Side-chain swaps in a minibinder against a Hirschia Spx/MgsR protein

The target was an RNA polymerase-binding regulatory protein of the Spx/MgsR family, from Hirschia. Its site comprised several loops and parts of neighboring helices, against which a helical minibinder of 65 residues was modelled.

Target sequence: MIKMTGLKSCDTCRKAQKWLKENELEFSYRDVKADGVPVQDLEKYVAELGWEKVINKASKTWRELNDDQKSDIDASKAVALLQDNPSLMKRPLFEIGDKLVLGFRDAQKEEILSLK

Starting binder sequence: GIEEILRIARELENDPELSPDDIYDQLMQGVDDNKSEFTPEELRYLRRRIRRLRRRLRRLRRRRQ

Here is the predicted structure of the unmutated complex.
């Protein structure tokens, strides 16, 4: 069972869901805004991947943060930012057992298929 | 606009913790999140520019190991 975390309005997330269905991969879907992401999951993602891979600095929300909010970021501060601003999280994220796969390029497709 | 996305791209290029693939993913997500601000032609242009950026960064960073 693959757990996919994404956002309804995200084109890449919609393509990923279609790809999972086309490859007959069983998955559950969680929306970062509609369903939310539990704090322990955010802590896991930040700890395993590093906050700079999990937070999307290209997001409008990131650009609208002030300098104090963006300075001296560590794991704890990153988790707080992600809790307050779910759209900051890079999408899609896949959990396959204990493994995390972030993004949806050809490399991630290969990785997902190998771990299923 | 377009100039804003390109400015963000330059900022991300200077982050030592981001690989070329990380930068690609962030920029593509940013474009996707704001796609209503762009025409179809502008979206194609931005996505092409982001793909070219990743290729350039991969070449430059191979020289550094």

The binder initially met the site mainly through its second helix, which ran past target residues R105, K90, N56, R91 and D11. Each variant was made from the best design so far, called the parent, and compared with it. Every structure, and every gain, loss or tie, was estimated by computation rather than measured.

The first swap, Q26M, replaced a second-helix glutamine that hydrogen-bonded to the backbone of target E52, I55 and K57 and lay against N56 and K90. The variant outperformed the starting design in silico and became the parent. Methionine gave up those side-chain hydrogen bonds but kept the packing and its own backbone hydrogen bond to target N56. A flexible nonpolar chain may have filled this space at a lower cost in shedding water than an amide.

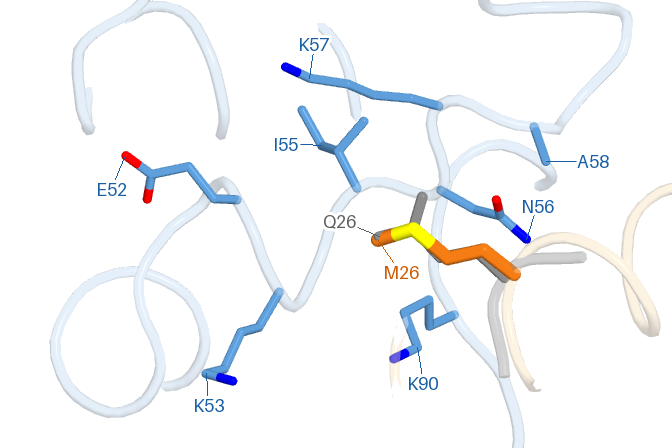
Q26M near target N56, K57 and K90, with the old side chain in gray, the new one in orange and target residues in blue. Each close-up shows one of several predicted models, with close polar atoms joined by dashes; only those that persist from model to model count as bonds in the text.

In the third helix, R54L removed an arginine that sat near the similarly charged target R105. The swap was computed to be about neutral, and the parent was retained. Leucine made no lasting contact with the target, and any repulsion it relieved was probably minor.

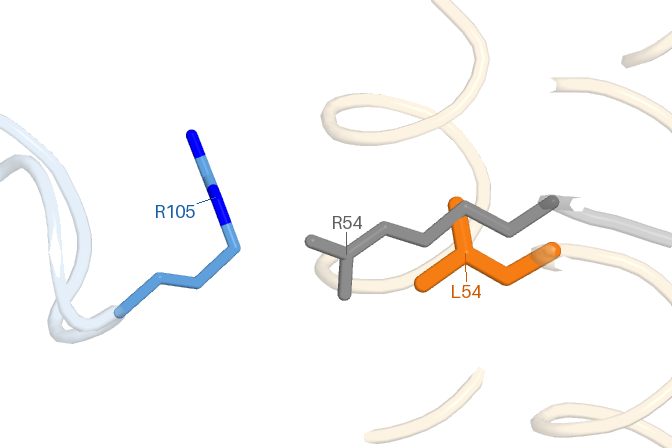
The binder's R54L swap with target R105.

N34E put an acid in place of a second-helix asparagine that only grazed target K60. This swap was computed to be favorable and was carried forward. Glutamate rested against target K60 and formed a salt bridge with R63. Pairing with this basic patch apparently outweighed the loss of bridges from binder D15 to target K57 and from binder D22 to target K53 and K90.

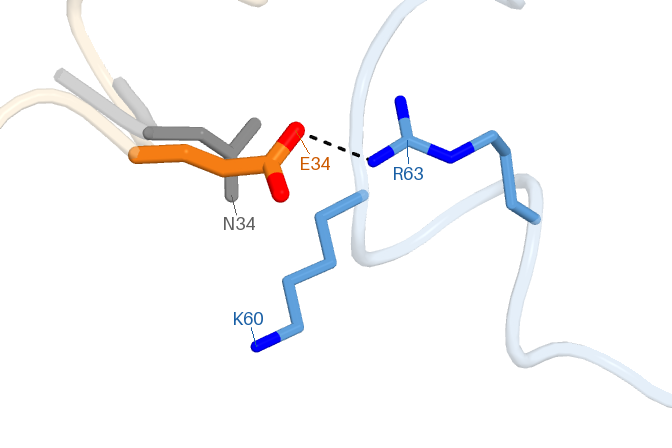
N34E beside target K60 and R63.

E4L altered a first-helix glutamate that both lay against target R63 and formed a salt bridge with it. The variant underperformed in silico. Leucine preserved the packing, and binder D22 regained its bridge to target K53, so the missing charge pair at position 4 was the likely cost.

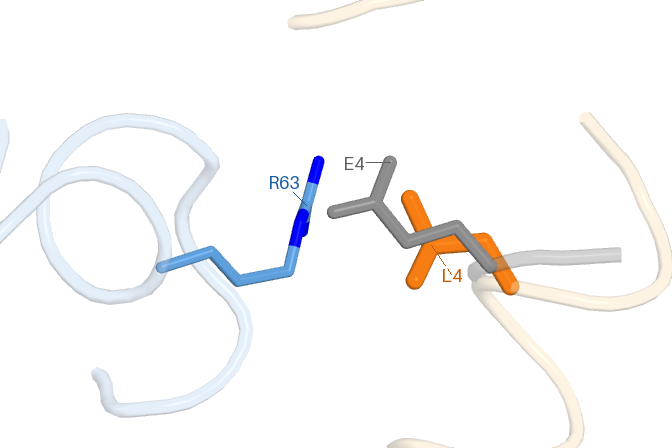
E4L next to target R63.

E42D shortened a third-helix glutamate that had no persistent partner on the target. In silico, the variant roughly matched the parent, which stayed in place. Aspartate found no partner either, as might be expected of a conservative change away from the interface.

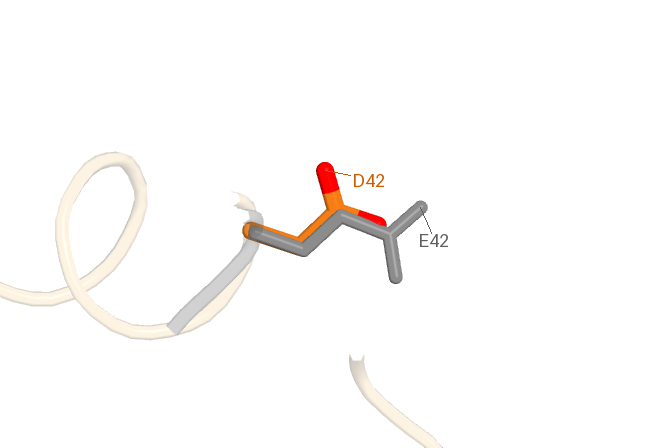
E42D on the binder, with no target residue near enough to be drawn.

D33R reversed the charge of a second-helix aspartate that formed a salt bridge with target R91. It was computed to be strongly unfavorable. The new arginine scarcely reached R91, while binder D32 lost its packing against target C10 and binder K35 its hydrogen bond to the backbone of target S9. Replacing attraction with repulsion probably unsettled this stretch of helix, despite contacts gained elsewhere.

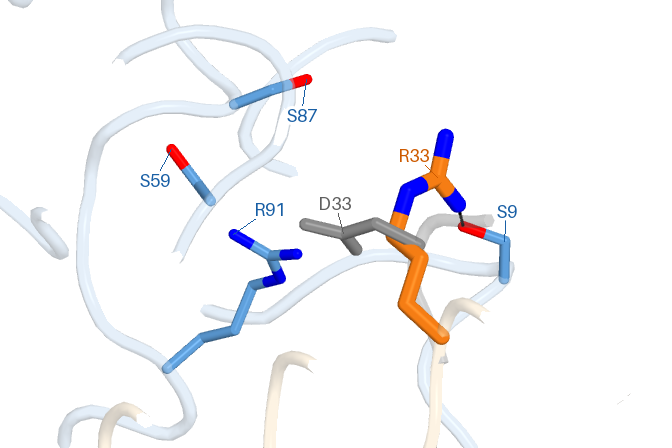
D33R among target S9, S59, S87 and R91.

E34K/R47Q changed two binder residues: the glutamate that engaged target K60 and R63, and a third-helix arginine paired with target D11. Together they underperformed the parent in silico. Lysine only brushed K60, glutamine had no stable contact, and binder E37 lost its bridge to target K60. Bridges recovered by binder D15 and D22 apparently did not compensate, although this variant could not apportion the loss between its swaps.

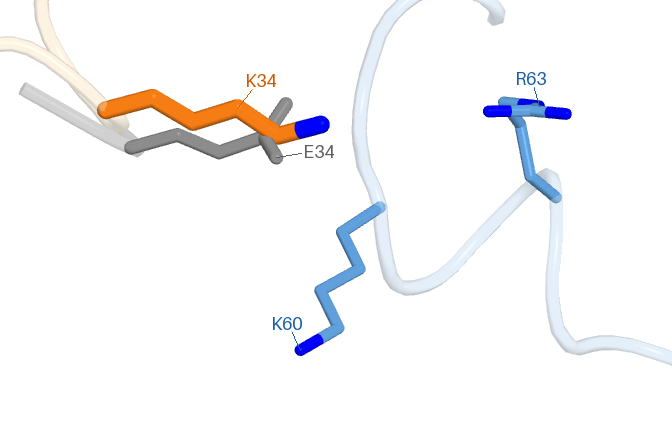
E34K with target K60 and R63.

D22E/D33G lengthened a second-helix aspartate at the fringe of target R105 and removed the side chain paired with target R91. The combination was computed to be unfavorable. Binder E22 held no steady contact, and G33 made only glancing ones with target L7, K33, S87 and R91. The lost bridge and glycine's tendency to loosen helices were plausible causes, but neither swap was tested alone.

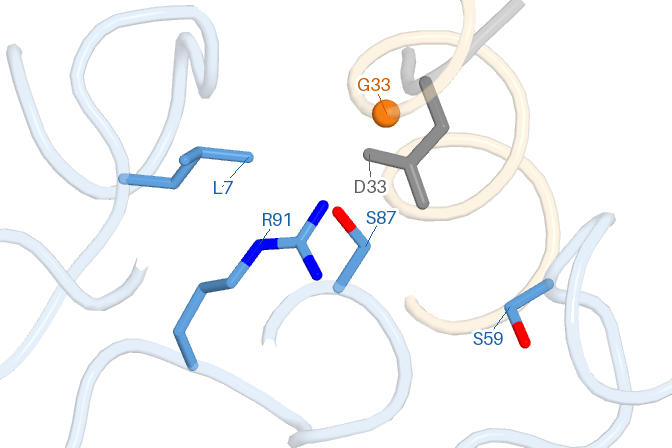
D33G near target L7, S59, S87 and R91.

M26W/K35Q replaced the methionine lying against target N56 and K90, along with a second-helix lysine that bonded to target D11 and the backbone of S9, close to R14. This variant underperformed by a wide margin in silico. The binder could not be placed reliably on the target, so there were no new contacts to interpret. Crowding by tryptophan, loss of the lysine's bonds, or both could have been responsible.

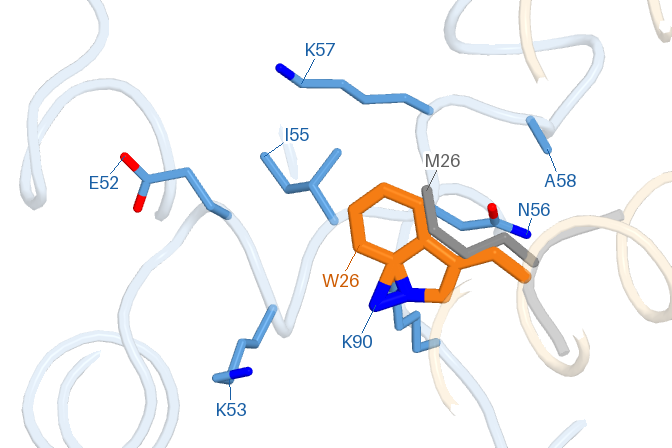
M26W amid target residues including N56, K57 and K90.

D33T exchanged the aspartate bridging to target R91 for a small, neutral, polar residue. The computed effect was unfavorable. Threonine still hydrogen-bonded to R91, but binder D25 lost its packing against target R105, and binder Q29 its bond to the backbone of target M89. A neutral hydrogen bond seemed an incomplete substitute for the charge pair.

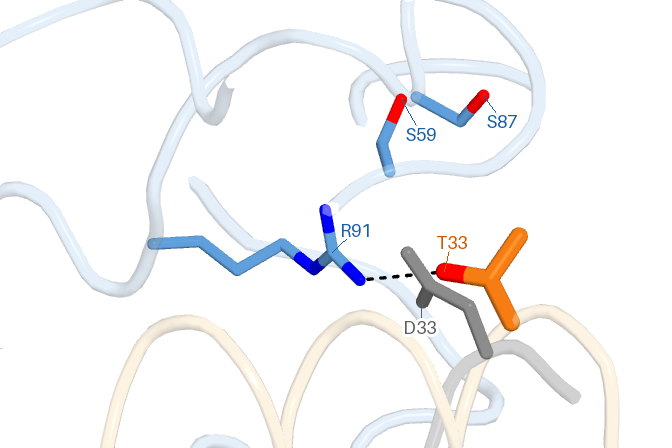
D33T with target S59, S87 and R91.

D22M placed a nonpolar chain where the parent's aspartate made only marginal contact with target R105. In silico, the variant underperformed severely. Methionine settled against target K53, and the contacts did not explain so large a decline. One possibility was that negative charge here mattered at longer range, given the nearby target K53, K90 and R105.

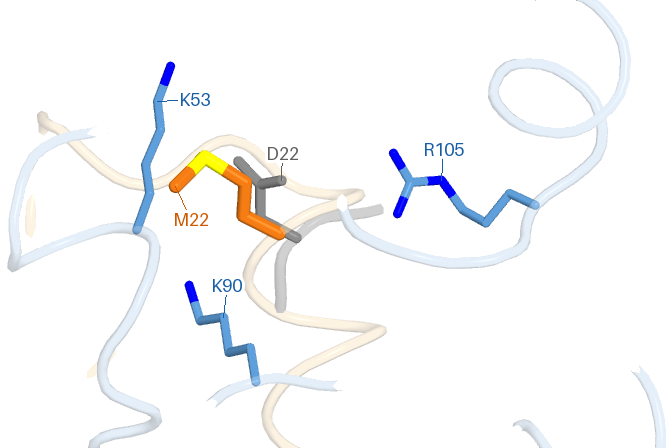
D22M among target K53, K90 and R105.

D33Y/E37D altered two second-helix acids, which formed salt bridges with target R91 and K60, respectively. The pair was computed to be highly unfavorable. Tyrosine leaned on target L7 and S87, the shorter D37 hardly reached K60, and binder K35 lost its bridge to target D11. The new packing apparently could not replace the broken charge pairs, though each swap's share remained unknown.

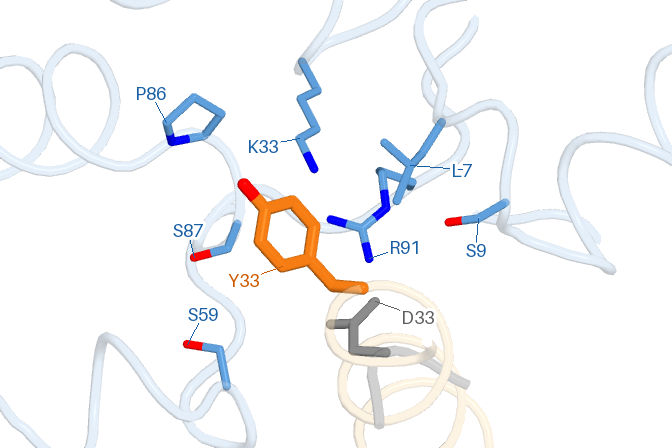
D33Y near target L7, S87 and R91.

In D25T/E37W, the binder gave up a second-helix aspartate that packed and paired with target R105, as well as the glutamate paired with target K60. The variant greatly underperformed in silico. No trustworthy arrangement of the complex emerged. Removing salt bridges at widely separated points on the helix may have been the cause, but the shapes of the new side chains could also have contributed.

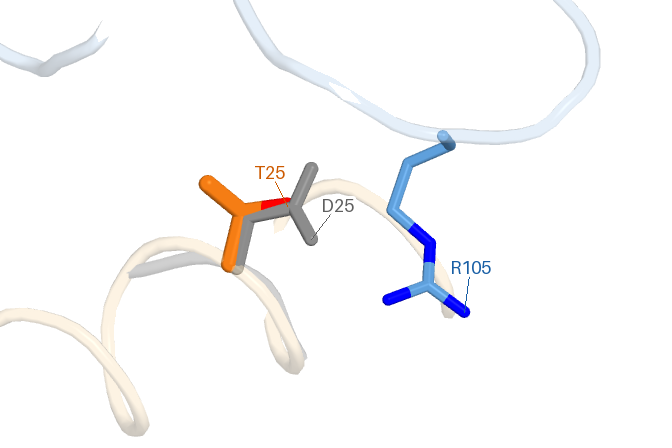
D25T beside target R105.

R47L removed the third-helix arginine that bridged to target D11, this time with no accompanying swap. It was computed to be unfavorable. Leucine made no sustained target contact, and other contacts were unchanged, suggesting that the bridge itself was useful. The same substitution had been neutral at binder position 54, where arginine had no acidic partner on the target.

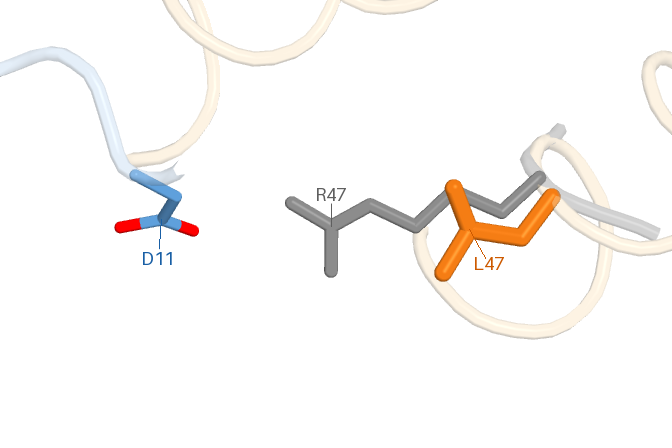
R47L with target D11.

L27A trimmed a second-helix leucine that only skimmed target A58. The variant underperformed the parent in silico. Alanine skimmed A58 too, so the interface contacts offered no explanation. Leucine may instead have supported the binder's own fold.

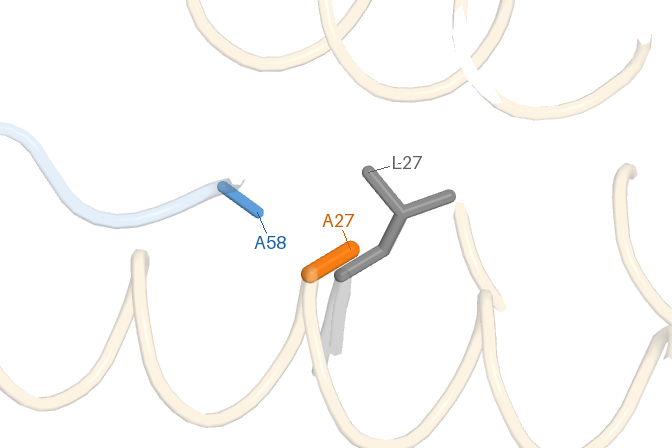
L27A near target A58.

G30A added a methyl group to a second-helix glycine in faint contact with target N56 and A58. This variant outperformed the parent in silico and replaced it. Alanine now nestled against target A58. It probably filled a small gap while also steadying the helix, since alanine favors helical structure much more than glycine does.

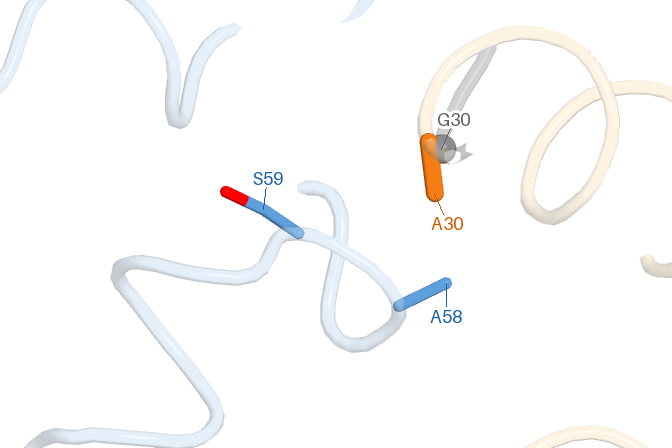
G30A beside target A58 and S59.

I8A/D22E shortened a first-helix isoleucine that rested on target A58 and R63, and lengthened an aspartate that had no steady target contact in this parent. The combination was computed to be favorable, and both swaps were kept. Binder A8 retained only a trace of contact with R63, while E22 formed a salt bridge with target K53. Glutamate's longer reach may have helped, but it had made no such bridge in D22E/D33G, and neither swap could be credited separately.

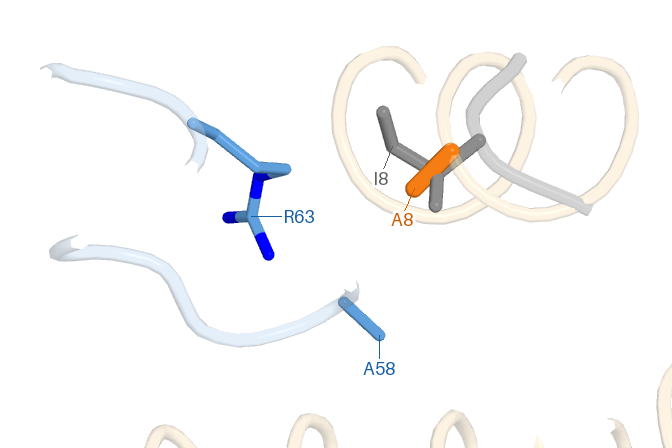
I8A with target A58 and R63.

That variant was the best overall, carrying I8A/D22E/Q26M/G30A/N34E. It far outperformed the starting design in silico, and its interface was predicted with confidence.

Final binder sequence: GIEEILRAARELENDPELSPDEIYDMLMQAVDDEKSEFTPEELRYLRRRIRRLRRRLRRLRRRRQ

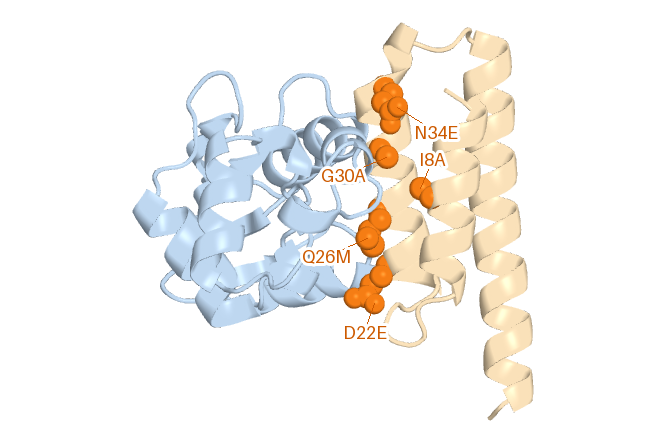
The final complex, with the target in pale blue, the binder in pale orange and side chains that differ from the start as orange spheres.

Overall, the predictions favored a binder whose second helix presented acids to this largely basic site. Binder E22 paired with target K53, D25 with R105, D33 with R91, E34 with R63, and E37 with K60. Single swaps supported negative charge at positions 22, 33 and 34, as well as at position 4 in the first helix, whereas positions 25 and 37 were changed only in combinations. Target D11 called for the opposite charge, supplied by binder K35 and R47.

Between these charge pairs, the predictions favored a flexible nonpolar methionine at binder position 26, against target N56, K57 and K90, and a small alanine at 30, against target A58. Binder Q29, never varied, hydrogen-bonded to the backbone of target M89 and R91. The computed results argued against removing the acids at binder positions 22 and 33, removing the charge at 47, or trimming L27 merely because it made little target contact. With less certainty, because they came in paired swaps, they also discouraged tryptophan at 26 or 37 and lysine at 34.